The target is a DUF4431 domain-containing protein from Betaproteobacteria.

Target sequence: MTFLRFALLAAFSLAPAARAADCLHYAGAPLTLTGTVTLKTFYGPPNYGESPKTDAREVQAVLVLPKPICVAANPQTEEEAETGQRLITLVPPAGVRFKPYQGKTVVLTGTLFHAITGHHHTPVLMEVTRVTLK

Starting nanobody, numbered sequentially along the chain: QVQLVESGGGLVQPGGSLRLSCAASGFTESIYANYWVRQAPGKGPEWLSHMDWEGDDAKYTDSVKGRFTISRDNAKNTLYLQMNSLKPDDTAVYYCVADFMSPRRPYYWGQGTQVTVSS

Folding the sequences together gives this model.
């Protein structure tokens, strides 16, 4: 009969603060992002880059974030979680263009949504309701 | 009710001109881009020309560049396609398409207008 020696280790753990890297949310209450506005050209219809000689070229306003963000999934809308997002395509408020803000840092208020179609060129986009020059 | 209504199609001789109009009404969202798309008999859709909300210049596919001019009157919510130097190969149904960025609204197509270029 071989006796197995068990050392009893008292596992002493402090639960870390669970909220150190909270992600943003899709939809719901408006949130604020700060970044630099740029205009980017993307491949457009009909094939969104698979036919580069014949595909249209689309110009879209993009917010360049100083640090990446994450966005939690939204089960109600089936919007997928995203991580490492630095580029956010901007949907302007009615009558507003982002071109005058190119190269400038802004504070934007609005709601996030996930890309669904080929003309959504970043995984996360923002429907903007307010623009403030920083 | 949201609507896109094309007009200005018809029969024209080779070398002639037509001006198509697309009147938009009932949209509460920003239209991010407007396209003209044509479909000839037995062929797939050809995306000819567009204007982006943020862009400065109209864009054209090679087959119509220099002959067709897209423009928009934002006060009238109307998109135009001036078609010059028309060729028999330009015979098609021409559609106005509104592109929305909203996740809840797909591309919105007009009913189309027939253009026939024939002697």

All structures here are predicted, and every binding outcome is computed from those models rather than measured.

E54Y/M101L alters the starting nanobody, the initial template. In CDR2, E54 hydrogen-bonds to the backbone of target F98 and K99; in CDR3, M101 packs against target Q60, V91, H119 and H120. The mutant is predicted to bind less avidly than the template. L101 keeps methionine's contacts, but Y54 only leans on target R97, so the lost backbone bonds are the likelier cause.

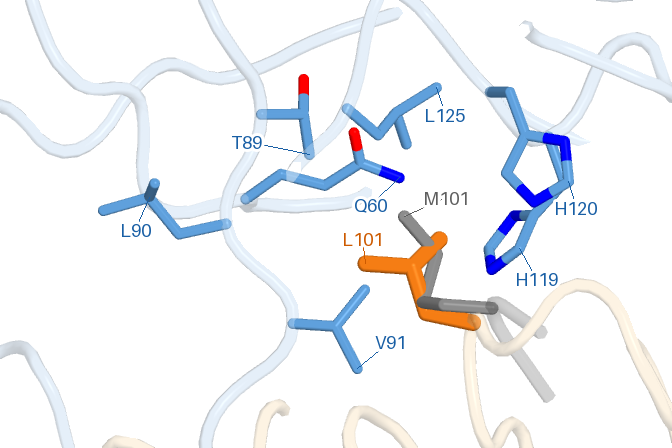
M101L beside target Q60, V91, H119 and H120, with the old side chain gray, the new one orange and target residues blue. Each close-up shows one of several predicted models, with close polar atoms joined by dashes; the text goes by what most predictions agree on, which may be fewer bonds.

P103T/R104Y replaces a CDR3 proline resting on target F113 and I116 and an arginine salt-bridged to target E127. For binding, the pair is predicted to be strongly detrimental. The model cannot place this mutant reliably, leaving the cause open.

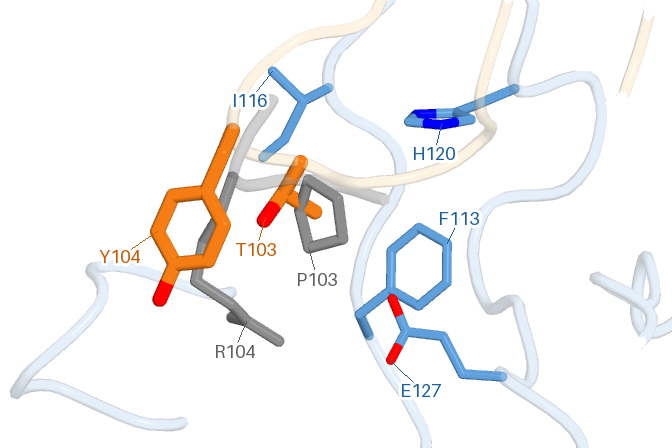
P103T/R104Y with target F113, I116, H120 and E127.

W53T/M101Q/Y107W changes M101, the CDR2 tryptophan lying along target G95, V96 and R97, and a CDR3 tyrosine hydrogen-bonded to target Y48. Judged against the template, it confers diminished predicted binding. Q101 hydrogen-bonds to target Q60 and W107 to target H119, but T53 keeps only a backbone bond to target R97. Losing the large ring's packing may outweigh the new polar contacts.

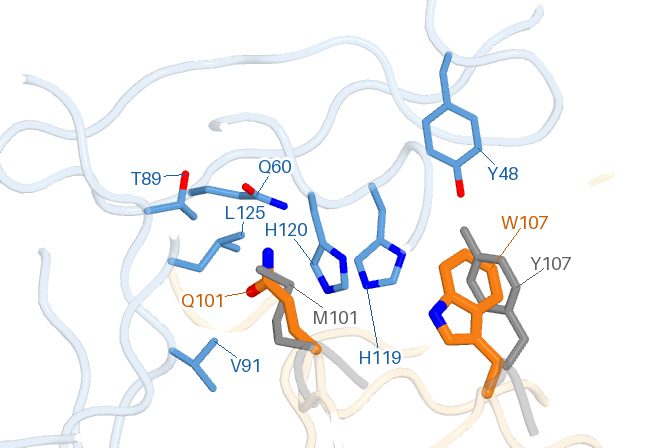
M101Q/Y107W with target Y48, Q60, V91, H119 and H120.

D99I/F100V alters two CDR3 residues that hydrogen-bond to target H119, F100 through its backbone. D99 also sits near the like charge of target E58. The mutant is expected to bind more avidly and becomes the template. I99 packs on target H119, while V100 only grazes target V91. Relief of charge repulsion plausibly helps, although neither mutation is tested alone.

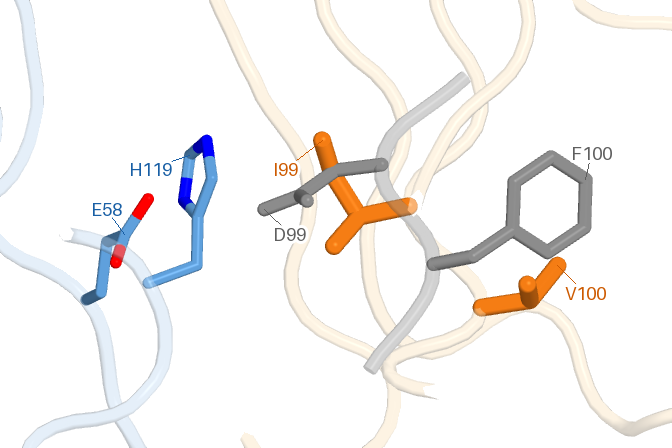
D99I/F100V with target E58 and H119.

W53V/M101L/P103R revisits W53 on target G95 to R97, M101 on target V91, H119 and H120, and P103 on target F113. The combination is computed to be detrimental to binding, despite R103 reaching target T77 and forming a salt bridge with target E79. L101 preserves the old contacts, whereas V53 touches only target R97, again suggesting that position 53 needs bulk.

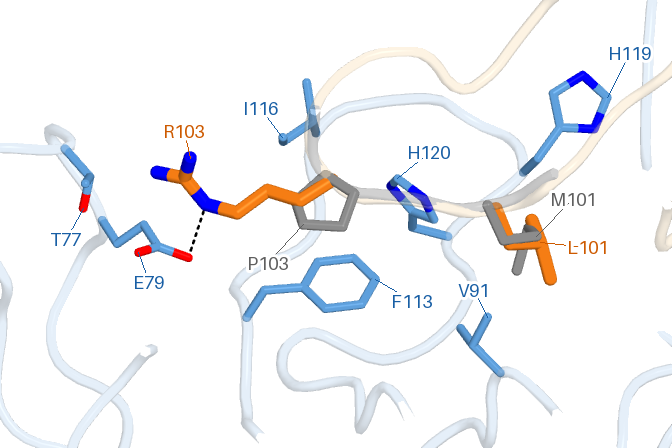
M101L/P103R with target T77, E79, V91, F113, H119 and H120.

Y32K/H50F/S102T spans the three CDRs. Y32 packs on target Q60 and P92 and bonds to the backbone of target A61 and L90, H50 bonds to the backbone of target R57, and S102 brushes target E127. Relative to the template, modelled binding is greatly diminished. No dependable complex emerges, though phenylalanine cannot make histidine's side-chain hydrogen bond, which may contribute.

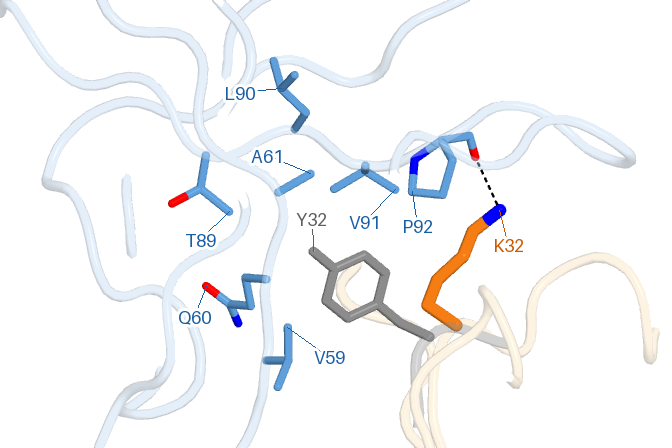
Y32K with target Q60, A61, L90 and P92.

I31D/M101L/P106F pairs the leucine substitution with changes at CDR1 I31, which has no lasting target contact, and CDR3 P106, which touches target T117. The mutant should bind more avidly, by prediction, and is the new template. F106 spreads over target I116, T117 and H120, D31 skims target P92, and L101 keeps methionine's partners. Binder W53 also shifts onto target E58, Q60 and H119. The broader aromatic packing is a plausible source of the gain.

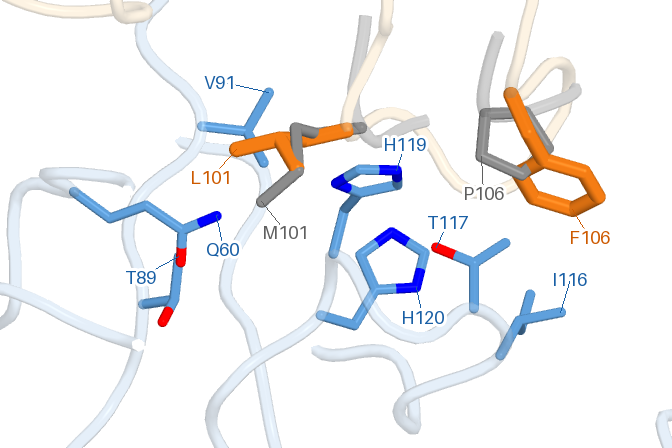
M101L/P106F with target V91, I116, T117, H119 and H120.

D57E/I99T/Y107A changes D57, a CDR2 residue with no stable target contact, plus I99 and Y107, which both pack on target H119; Y107 now hydrogen-bonds to it too. The predicted effect on binding is severely detrimental. T99 still touches that histidine, E57 and A107 make no persistent contact, and W53 slips back toward target G95 and V96. Stripping several supports from target H119 together may be responsible.

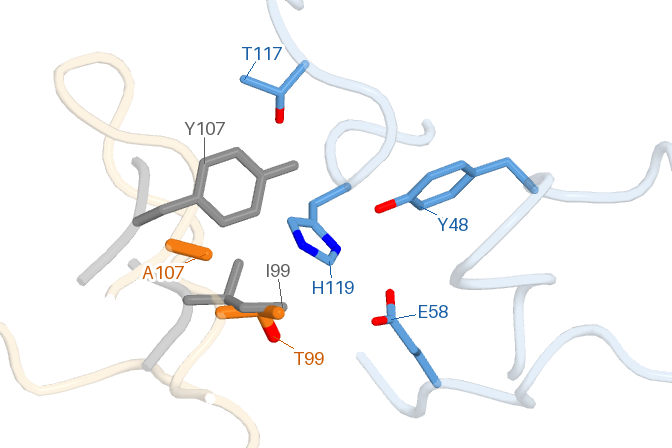
Y107A/I99T with target Y48, E58, T117 and H119.

Y35F/G55N alters Y35, which packs on target P45, A56 and E58 and hydrogen-bonds to that glutamate, and CDR2 G55, which grazes target R97. Against the template, it confers sharply diminished predicted binding, with no trustworthy binding geometry. Removing the hydroxyl could leave target E58 short of a partner, and replacing glycine could strain the loop.

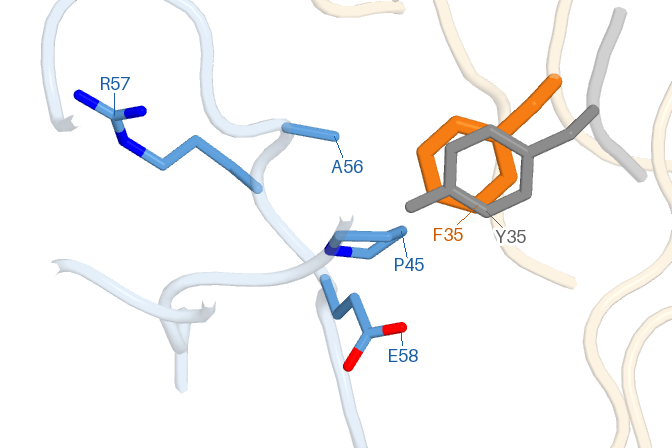
Y35F with target P45, A56, R57 and E58.

G55S/F106M replaces the same glycine and the ring covering target I116, T117 and H120. This mutant is expected to bind less avidly than the template. S55 gains target V59, but M106 retains only target T117, and W53 moves off target E58, Q60 and H119. A flexible methionine probably covers the patch less well than a broad ring.

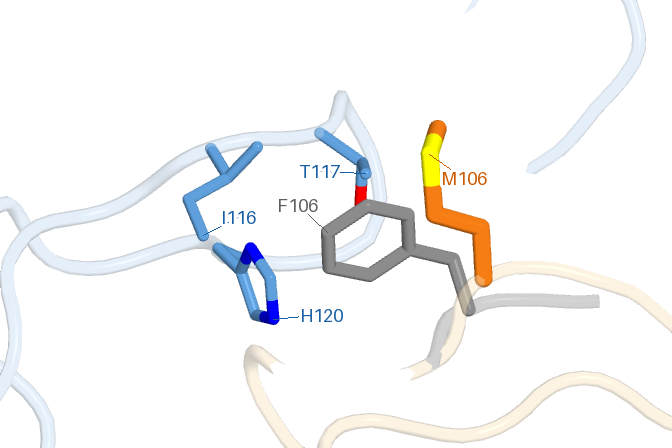
F106M with target I116, T117 and H120.

D52K/E54L changes two CDR2 acids. D52 packs on target E58 and V59 and bonds to the V59 backbone, while E54 bonds to the backbone of target F98 and K99. For binding, the pair is modelled as highly detrimental, and its placement on the target is uncertain. Neither new side chain can accept a hydrogen bond from a backbone amide, a likely reason.

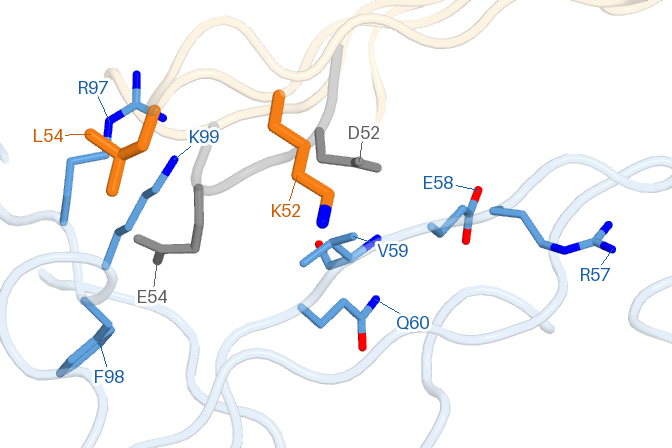
D52K/E54L, overlaid on the earlier design's pose, with target E58, V59, R97, F98 and K99.

P103G/Y107A removes the proline touching target F113 and E127 and the tyrosine bonded to target H119. Judged against the template, it confers improved predicted binding and is carried forward. Neither new residue holds a steady contact; binder S102 picks up target F113, and binder R104 loses its salt bridge to target E127. The contacts do not explain the gain, though glycine may let CDR3 settle differently. Y107A is evidently tolerable in this context, shifting suspicion in D57E/I99T/Y107A toward the other mutations.

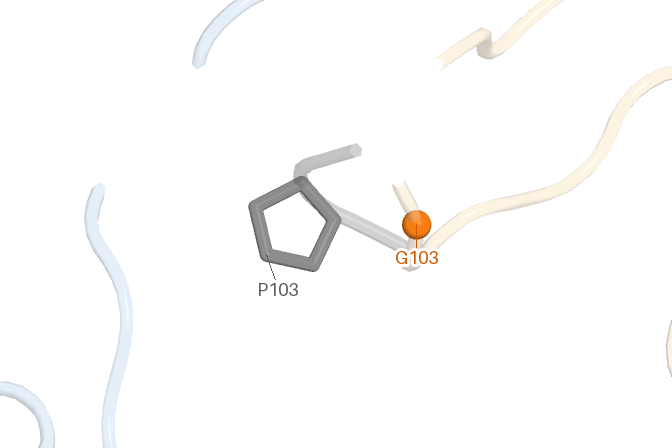
P103G, with the old binder overlaid on the new pose and no target residue near enough to draw.

G55R/D56N/I99V alters G55 and D56, both marginally touching target R97, and I99 on target H119. The mutant is predicted to bind far less avidly than the template and has no reliable pose. Adding positive charge and removing an acid beside target R97 and K99 may be unfavorable, but the smaller residue at binder position 99 could also matter.

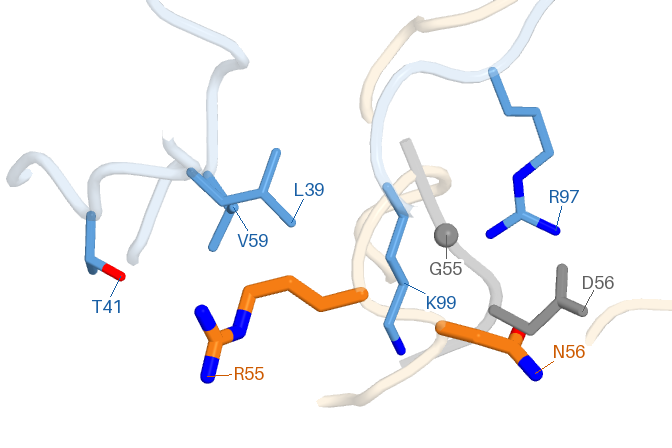
G55R/D56N with target V59, R97 and K99.

S102R/A107E changes the serine on target F113 and an alanine with no regular target contact. For predicted binding the pair is roughly neutral, so the template stays. R102 forms a salt bridge with target E127 and E107 hydrogen-bonds to target H119, while W53 returns to target G95 and V96. The gains may be offset by that shift or by the cost of desolvating charges.

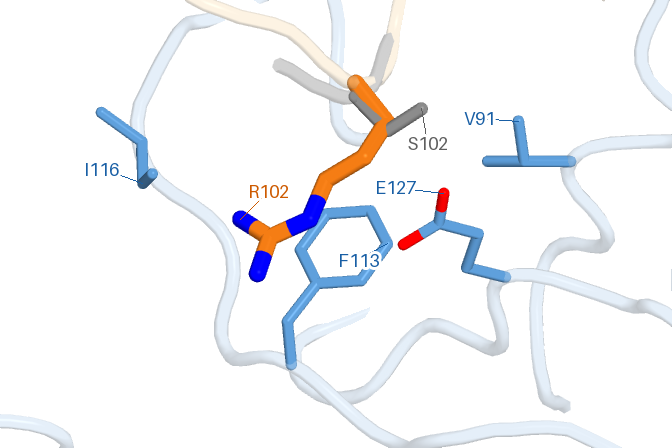
S102R with target V91, F113, I116 and E127.

W53A/S102R changes that serine again, along with the tryptophan packed on target E58, Q60 and H119. Compared with the template, it confers much diminished computed binding. R102 again pairs with target E127, but A53 hardly reaches target R97. Since S102R also appears in a neutral mutant, the missing indole is the likelier cause.

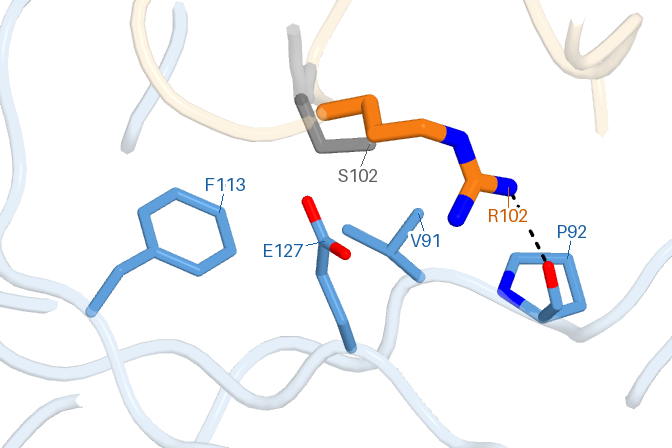
S102R with target V91, P92, F113 and E127.

W53S/K59S replaces the same tryptophan and a CDR2 lysine resting on target R57. The mutant is expected to bind much less avidly than the template. S59 adds a bond to the backbone of target R57, but S53 has no stable contact, and CDR3 loses packing on target V91, F113 and I116. This fits the pattern of every smaller residue tried at position 53.

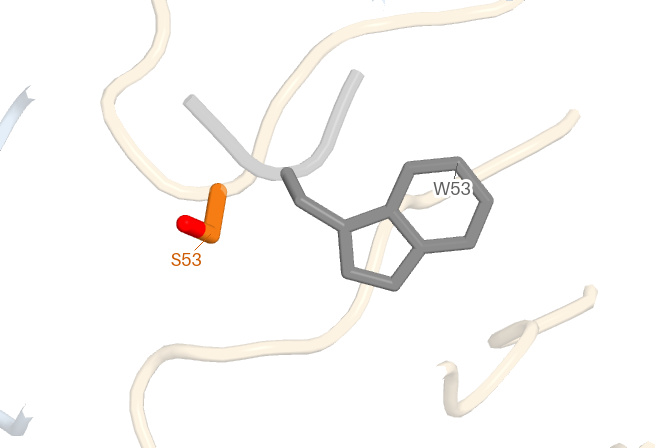
W53S, with the old binder overlaid on the new pose and no target residue near enough to draw.

The best design carries I31D/D99I/F100V/M101L/P103G/P106F/Y107A. It is predicted to bind far better than the starting nanobody, through a confidently modelled interface.

Final sequence: QVQLVESGGGLVQPGGSLRLSCAASGFTESDYANYWVRQAPGKGPEWLSHMDWEGDDAKYTDSVKGRFTISRDNAKNTLYLQMNSLKPDDTAVYYCVAIVLSGRRFAYWGQGTQVTVSS

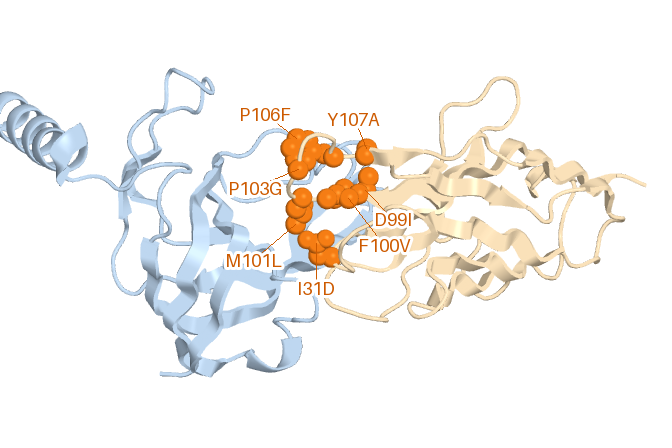
The final complex, with the target pale blue, the binder pale orange and side chains differing from the start as orange spheres.

For this target, the predictions favor polar anchors flanked by bulky packing residues, although mutations always come in groups and individual roles remain inferred. The anchors are binder D52 on the backbone of target V59, binder E54 on that of target F98 and K99, binder H50 on that of target R57, and the binder Y35 hydroxyl on target E58. Framework W47, never varied, covers target P45 and P46.

The favored packing comes from a large aromatic at binder position 53, isoleucine at 99 against target H119, leucine or methionine at 101 against target V91, H119 and H120, and phenylalanine at 106 over target I116, T117 and H120. Binder positions 103 and 107 can be small.

The models argue against shrinking binder W53, replacing binder G55, removing the CDR2 acids that bond to the target backbone, and placing an acid at binder position 99 near target E58. New salt bridges to target E79 or E127 bring no net predicted gain in the combinations tried.